Q: What surface of the target does this binder cover?

A: It covers a mostly helical face where lysines and arginines surround a small hydrophobic patch. The target is a four helix bundle protein from the unclassified Parcubacteria group, and the binder is a 63-residue minibinder. Every structure and outcome here comes from computation, not measurement.

Q: Here is the target: MPYNQKYSNNYFPKKPVKTFQDLEIYQKALEASVAVANNLMKKEKTEKDEQEAEAAELIRHNMLPCALGLPHLIAEAHSYRFGAGTDCLVLLEKVMVNCNKMVVYIEQVRDICQIGLEHEFFEELIKKYLYIRRKTLNLQRVWKKYIEHPDVPLQKLPLR

And here is the starting binder: SAEEELDELLFDFVGASEDEEKDILIEMMRLVKRHPEFEEEVMKYLESAADSEDFIEDVYRAA

Folding the sequences together gives this model.
């Protein structure tokens, strides 16, 4: 019987995450990095002055490694989640810091680089990084709880 | 036990999609009403997910 009496509304318990690819924050970070690479790296050969072109190139140069690295940090954090110490928590903190950096980079691209994308594109991409940040914070809190109290019965999660 | 119920809700919450989060937070608040010692912990998650005071009020009202 699939019904769970704990959840009277639209939600049923899900299977445990089995690999880093199952993490929503990973999927969203990968998706966002593709959007950055495909849409925000264009060099506009327009009539921009030399100073604007130089600033735009610096922003792109710093933004792309940050975007591409974020799914890697998430995968790395997941790999250490059952290891000794708190390395996974430190890596999740770095994920959140890099989400903040991405918001700044995207705002700079929007306001400086004149790449002709709709304002909504930038807003939705910013929302995606802020979503990744808050989900990462919640994941960090849960992982911290079980690192500090390892006798919590994780067996309920793998029963399926 | 009550702690096992909270743990199950927490695992469900961190794995949930955005549209599932509110229902799980409501269930956490129902648990808080039965077990007030969990309020501080649950509030951290509620505050993290809330985009407005209206969201928080909706969860309290539904619980």
């Amino acid at each position: 019987m699939p019904y769970n009496q704990k959840y009277s509304n639209n939600y049923f318990p899900k299977k445990p995450v089995k690999t880093f690819q199952d993490l929503e924050i990973y999927q969203k970070a990968l998706e966002a990095s593709v959007a950055v690479a495909n849409n925000l790296m264009k060099k506009e050969k327009t009539e921009k002055d030399e100073q604007e072109a130089e600033a735009a190139e610096l922003i792109r140069h710093n933004m792309l490694p940050c975007a591409l690295g974020l799914p890697h940090l998430i995968a790395e954090a997941h790999s250490y989640r059952f290891g000794a110490g708190t390395d996974c928590l430190v890596l999740l903190e770095k994920v959140m810091v890099n989400c903040n950096k991405m918001v700044v980079y995207i705002e700079q691209v929007r306001d400086i680089c004149q790449i002709g994308l709709e304002h909504e594109f930038f807003e939705e991409l910013i929302k995606k990084y802020l979503y990744i940040r808050r989900k990462t914070l919640n994941l960090q809190r849960v992982w911290k709880k079980y690192i500090e109290h390892p006798d919590v019965p994780l067996q309920k999660l793998p029963l399926r | 036990s009550a702690e096992e119920e909270l743990d199950e809700l927490l695992f469900d919450f961190v794995g949930a999609s955005e549209d599932e989060e509110k229902d799980i937070l409501i269930e956490m608040m129902r648990l808080v009403k039965r077990h007030p010692e969990f309020e501080e912990e649950v509030m951290k998650y509620l505050e993290s997910a809330a985009d407005s005071e209206d969201f928080i009020e909706d969860v309290y009202r539904a619980a």

Each mutant is made from, and compared with, the incumbent, the best design so far. Binder Phe13 rests against target Asn138, and its backbone hydrogen-bonds to target Lys135. How is F13Y predicted to bind?

A: About as the incumbent does, so Phe13 stays. Tyr13 keeps the backbone bond but loses the packing, while binder Ser48 switches its hydrogen bond from target Asn138 to Arg141. The extra hydroxyl seems to offer no net benefit.

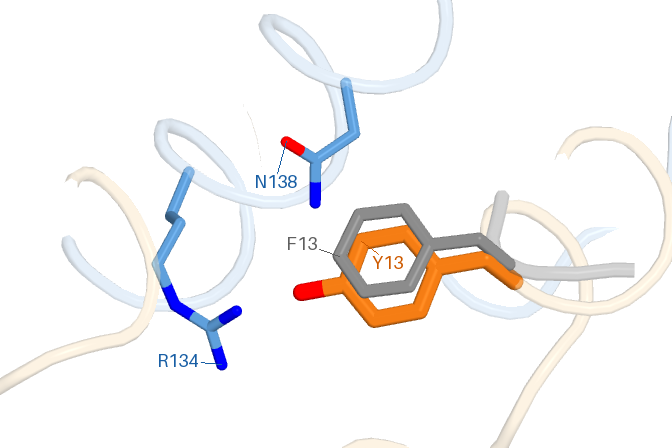
F13Y, with the old side chain in gray, the new one in orange, and target Arg134 and Asn138 in blue. Dashes in these pictures mark polar contacts in a single prediction; only those that persist from model to model count as bonds in the text.

Q: Binder Ala49 only grazes target Arg134. What affinity change is expected for A49E?

A: A predicted decrease. Yet Glu49 packs against target Arg134, forms a salt bridge with it and hydrogen-bonds to target Asn138. These contacts don't explain the loss, though stripping water from a carboxylate may cost more than they repay.

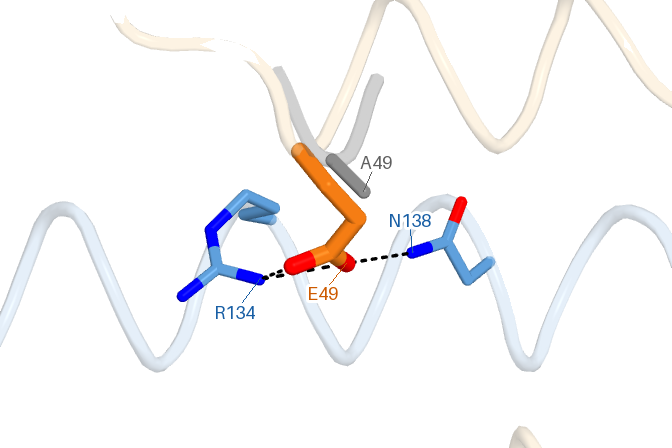
A49E with target Arg134 and Asn138.

Q: Binder Glu20 has no lasting contact with the target. Does E20Q improve predicted affinity?

A: No, it holds about steady, and Glu20 remains. Gln20 finds no partner either, so the charge probably matters little in this design.

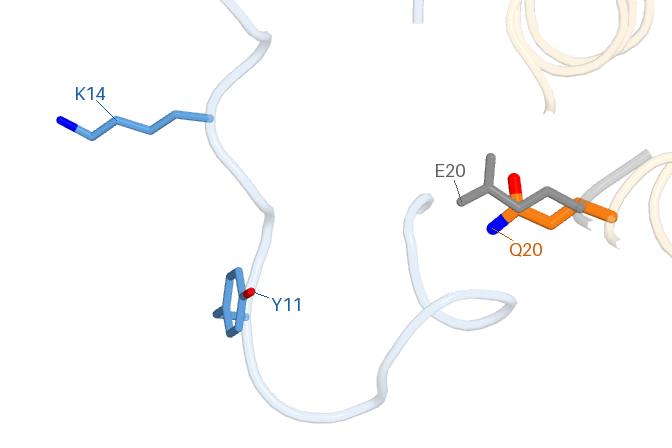
E20Q with target Tyr11 and Lys14.

Q: F13T replaces the binder ring that lies against target Asn138. What is the predicted consequence for binding?

A: Decline, and a steep one. No reliable bound arrangement emerges. Since tyrosine is tolerated, the position probably needs a large aromatic side chain; threonine is small and also less suited to a helix.

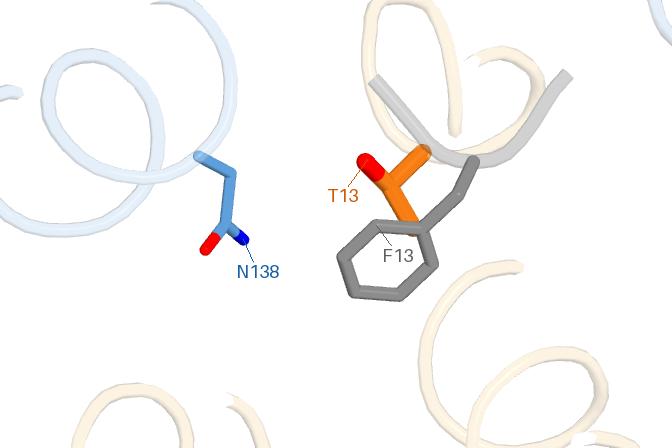
F13T with target Asn138.

Q: Binder Leu6 brushes target Lys145, while binder Glu20 has no steady partner. True or false: L6I+E20L is expected to bind about as well as the incumbent?

A: False; it is predicted to bind worse. Ile6 still brushes target Lys145, and Leu20 just reaches target Lys14. Such faint contacts don't explain the drop, and neither substitution can be singled out.

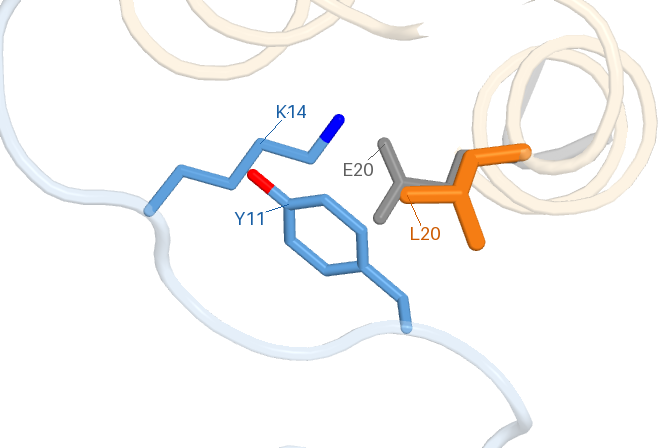
E20L with target Tyr11 and Lys14.

Q: Binder Leu9 makes no stable contact, and binder Phe11 sits against target Val142, Tyr146 and Leu157. Is weaker binding predicted for L9Q+F11M?

A: No, better binding is predicted, and this mutant becomes the incumbent. Gln9 grazes target Lys6 and Tyr7. Met11 keeps target Val142 and Tyr146 and trades Leu157 for Pro158, Leu159 and Arg160. Binder Asp12 gains salt bridges to target Lys6 and Arg160, and binder Gly15 a backbone hydrogen bond to target Lys14. Flexible methionine may accommodate the target's tail better, but the credit belongs to the pair.

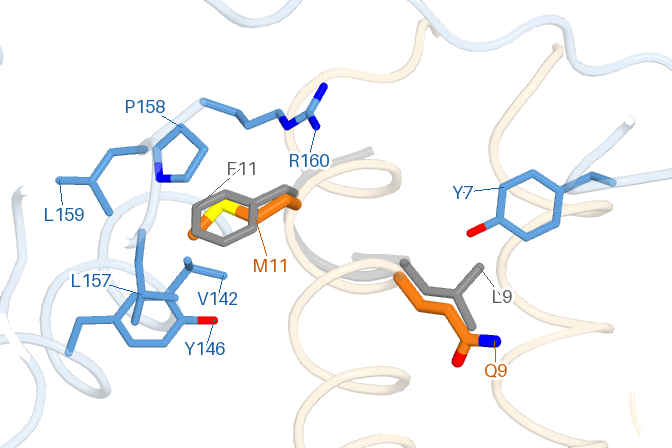
L9Q+F11M with target Tyr7, Val142, Tyr146 and Leu157 through Arg160.

Q: Binder Leu6 skims target Lys145, with which binder Glu41 forms a salt bridge. How does L6F+E41W compare with the incumbent?

A: It is predicted to bind far more weakly, with no dependable placement on the target. The missing charge pair or the added bulk could be responsible; the two substitutions aren't separated.

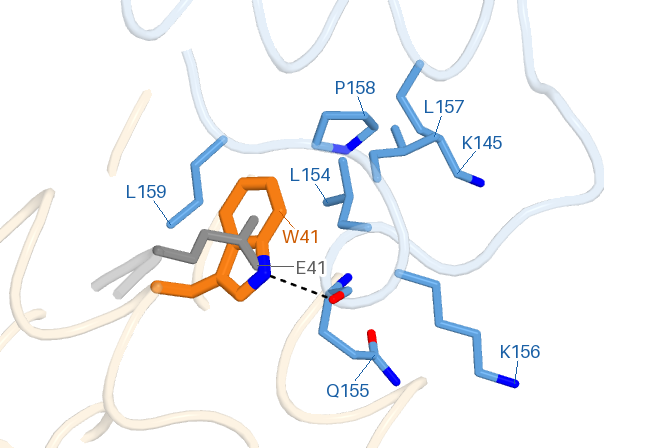
E41W with target Lys145 and Leu154 through Leu159.

Q: Binder Glu8 now forms a salt bridge with target Lys6, and binder Ala16, in a loop, makes a backbone hydrogen bond to target Lys135. What affinity change is expected for E8M+A16P?

A: A large predicted decrease. The complex is too uncertain to read contacts from. Methionine removes a charge and proline restricts the backbone, so either might disturb the fit.

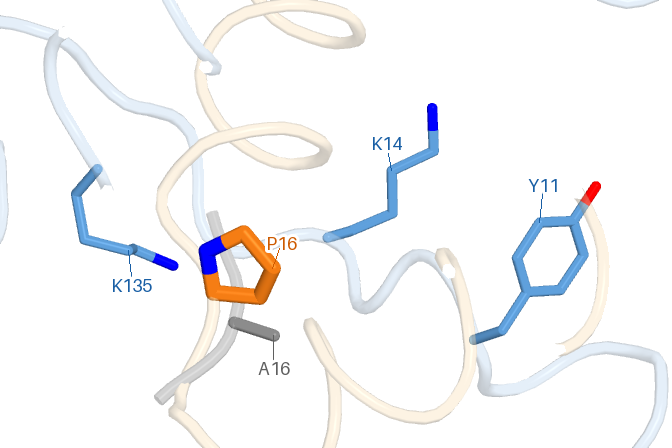
A16P with target Tyr11, Lys14 and Lys135.

Q: Binder Glu21 forms salt bridges with target Arg134 and Lys135, and binder Ala49 lightly touches that arginine. Does E21W+A49Y improve modelled affinity?

A: No, predicted affinity drops sharply. The binder finds no convincing position. Losing the acid and crowding this spot with large rings are both plausible causes.

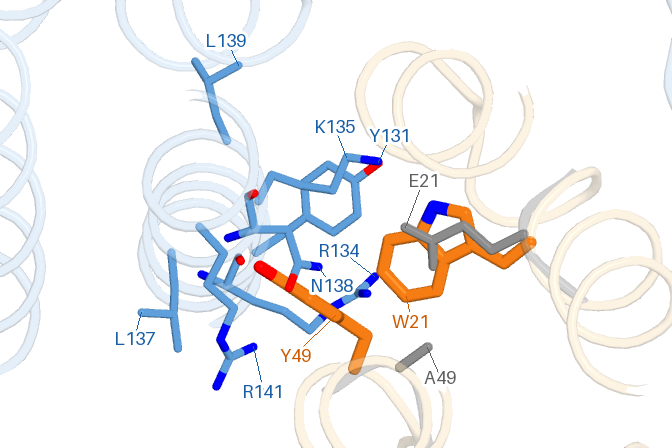
E21W+A49Y laid onto the incumbent's pose, with target residues including Arg134, Lys135 and Asn138.

Q: E21G alone removes the binder side chain that pairs with target Arg134 and Lys135. What happens to modelled binding?

A: Decline, by a wide margin. Gly21 holds no steady contact, and the binder shifts, gaining some contacts but losing its salt bridges to target Lys6 too. The glutamate looks like an anchor, though glycine may also loosen the helix.

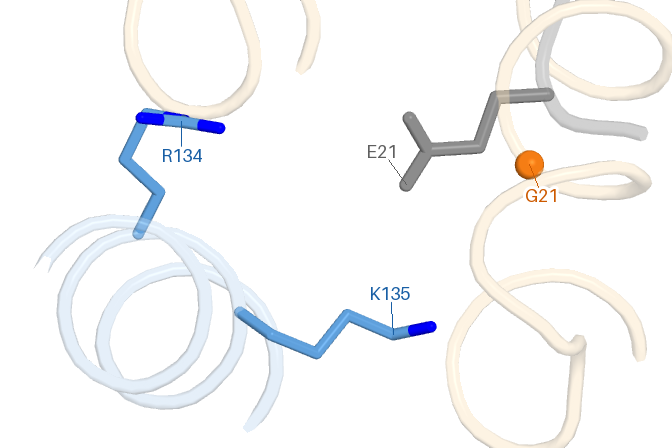
E21G with target Arg134 and Lys135.

Q: Binder Ser48 hydrogen-bonds to target Asn138. Is it true that S48F and the incumbent are expected to bind about equally?

A: No; the mutant is computed to bind far worse. It has no well-defined docking position. Phenylalanine cannot make serine's hydrogen bond and is probably too large to sit so near the target helix.

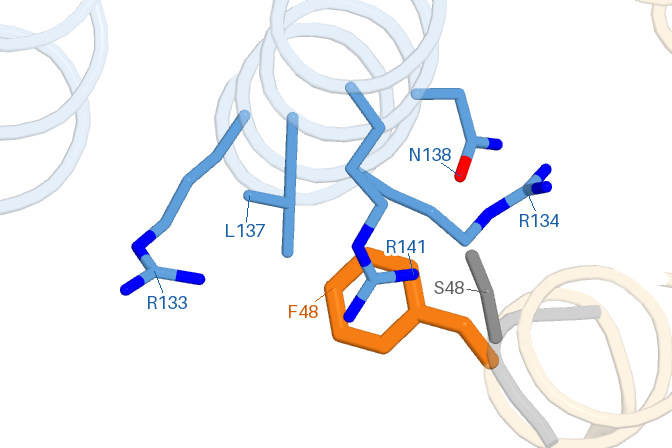
S48F with target Arg134, Leu137, Asn138 and Arg141.

Q: Binder Lys44 makes only glancing contact with target Arg141. Would one expect K44E to bind less well?

A: No, comparable binding is expected, so the incumbent stands. Glu44 packs against target Arg141, with a salt bridge and a backbone hydrogen bond, while binder Gly15 loses its bond to target Lys14. That loss, or competition from water, may offset the new pairing.

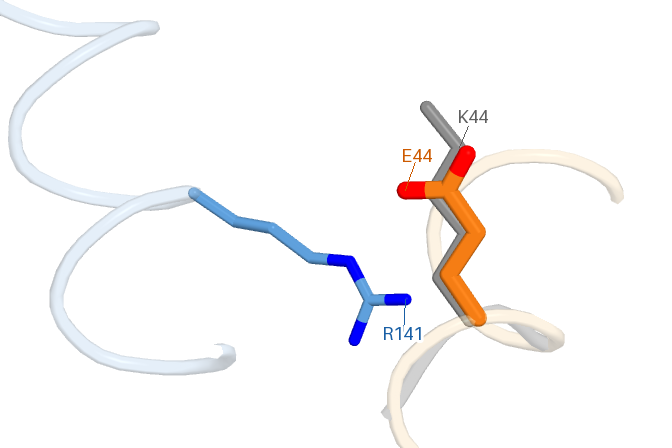
K44E with target Arg141.

Q: Binder Gly15 bonds through its backbone to target Lys14, and binder Ala49 grazes target Arg134. How does G15E+A49S bind relative to the incumbent?

A: More weakly, by prediction. Glu15 forms a salt bridge with target Lys18, and Ser49 hydrogen-bonds to target Arg134, but binder contacts with target Asn10 and Tyr11 disappear. Loosening that loop may outweigh the gains; which substitution is responsible is unclear.

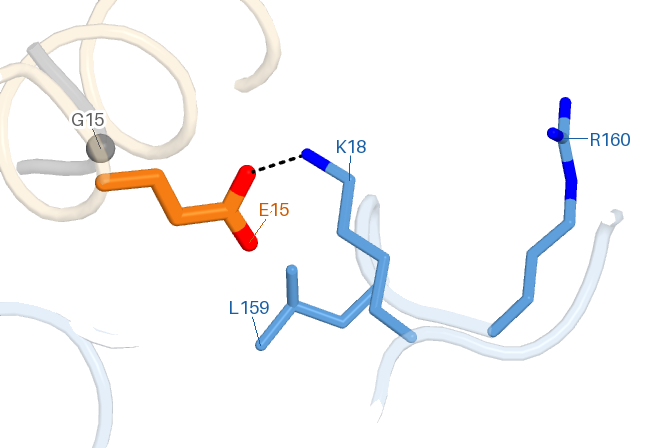
G15E with target Lys18, Leu159 and Arg160.

Q: K44W replaces the binder lysine that just reaches target Arg141. What is the expected affinity change?

A: A predicted increase, making this the incumbent. Trp44 lies across target Leu137, Asn138 and Arg141. Binder Phe13 and Ser48 gain packing against target Asn138 and Arg134 respectively, although the salt bridges to target Lys6 go. As glutamate makes little difference here, broad surface coverage seems to matter more than charge.

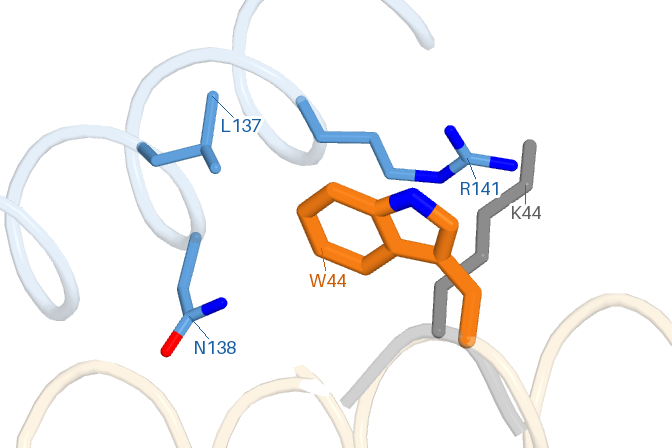
K44W with target Leu137, Asn138 and Arg141.

Q: Binder Leu10 lightly contacts target Val142 and Lys145. Does L10R raise predicted affinity?

A: No, computed affinity falls steeply. The binder adopts a different pose, in which Arg10 has no steady partner. Leucine may support the binder's own packing, and a positive charge near target Lys145 is probably unwelcome.

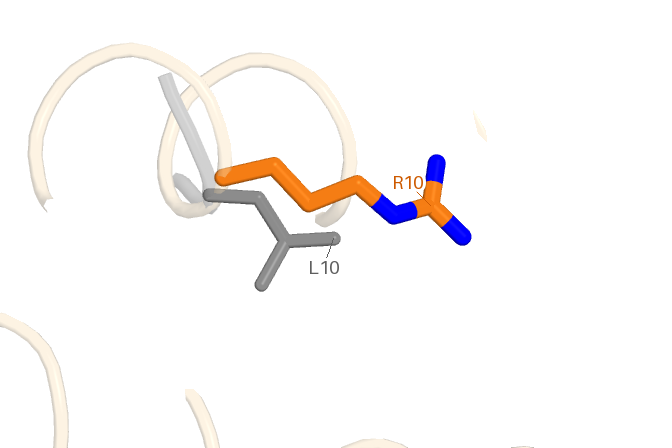
L10R, with the incumbent laid onto the mutant's pose and no target residue near enough to draw.

Q: Binder Gly15 offers only its backbone hydrogen bond to target Lys14. What is the predicted effect of G15N?

A: Improvement. It becomes the incumbent. Asn15 nestles against target Val17 and hydrogen-bonds to the backbone of target Asp22 and Glu24. Binder Ala16 adds a backbone bond to target Tyr131, and binder Asp23 meets target Asn10. A short, neutral amide can both donate and accept hydrogen bonds, which may suit this exposed backbone better than glycine or glutamate does.

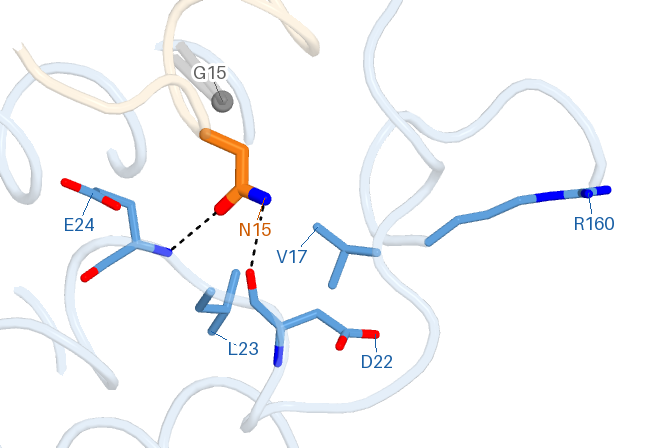
G15N with target Val17, Asp22, Leu23 and Glu24.

Q: Binder Asp12 now hydrogen-bonds to target Tyr11 and leans on target Lys14. True or false: D12R and the incumbent are predicted to bind about equally?

A: True, as modelled, and Asp12 is retained. Arg12 makes no lasting contact, the binder shifts, and packing against target Asn10, Tyr11 and Val17 is lost. The contacts don't explain why this costs so little.

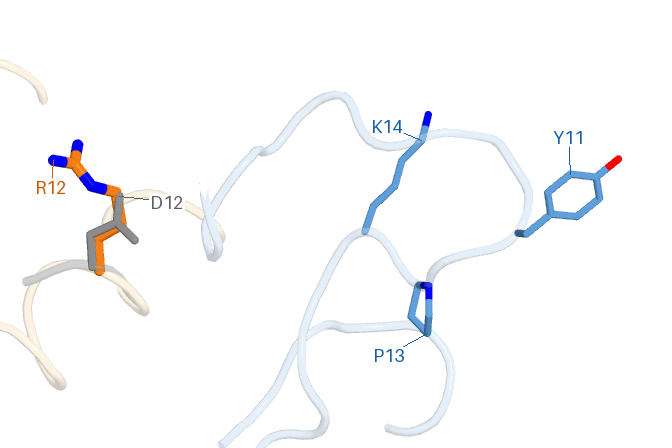
D12R with target Tyr11, Pro13 and Lys14.

Q: Binder Glu21 still pairs with target Arg134 and Lys135, also packing against the lysine. Is weaker binding expected from E21L?

A: Yes, far weaker binding is predicted. Leu21 merely skims target Arg134 and Asn138, and the binder slides, losing backbone bonds to target Tyr131 and Lys135. Leucine suits helices yet fares badly, like glycine, which points to the missing carboxylate.

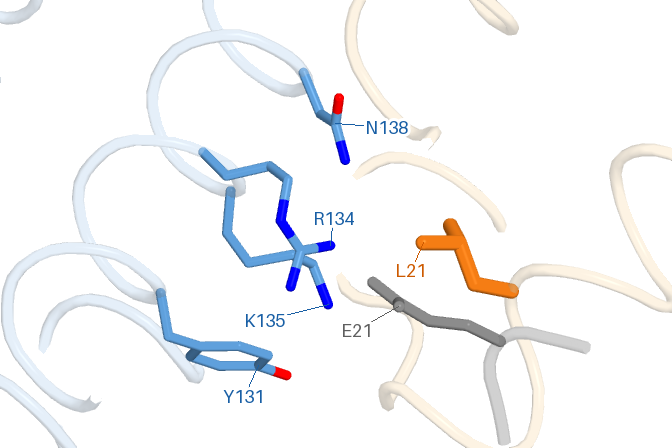
E21L with target Tyr131, Arg134, Lys135 and Asn138.

Q: Which design comes out best overall?

A: The one carrying L9Q+F11M+G15N+K44W. It is predicted to bind far better than the starting binder, and its interface is modelled with confidence. Its sequence is: SAEEELDEQLMDFVNASEDEEKDILIEMMRLVKRHPEFEEEVMWYLESAADSEDFIEDVYRAA

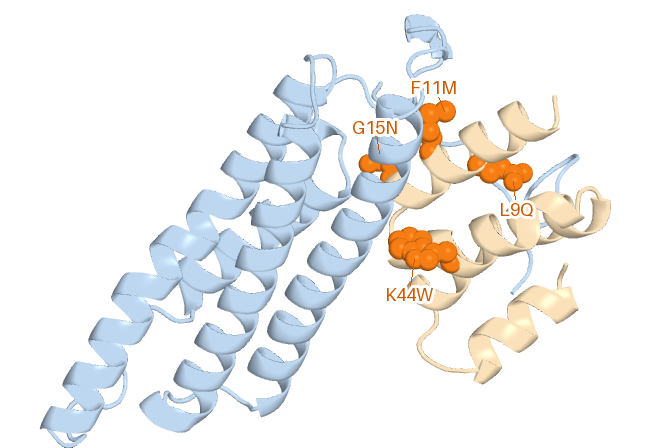
The whole final complex, with the target pale blue, the binder pale orange and the side chains that differ from the start as orange spheres.

Q: What does this target want from a binder?

A: The predictions favor an acid at binder position 21, facing target Arg134 and Lys135, and an aromatic ring at binder position 13. They reward tryptophan at 44 for covering the target helix and asparagine at 15 for reaching target backbone. Binder Gln9 and Met11 are supported only as a pair. They also favor keeping the binder's small Ser48 and Ala49 and its hydrophobic Leu10.

Binder Val14 and Tyr45 cover the patch around target Asn138 and Val142, while binder Asp7 and Glu41 pair with target Lys145, though no mutant isolates their contributions. Binder positions 12 and 20 tolerate arginine and glutamine respectively.

The predictions argue against removing the acid at binder position 21, or putting threonine at 13, a bulky ring at 48 or a positive charge at 10. Basic as this surface is, mutants that place a new glutamate against it bring no predicted gain. Close packing and well-placed hydrogen bonds around the existing salt bridges appear to count for more.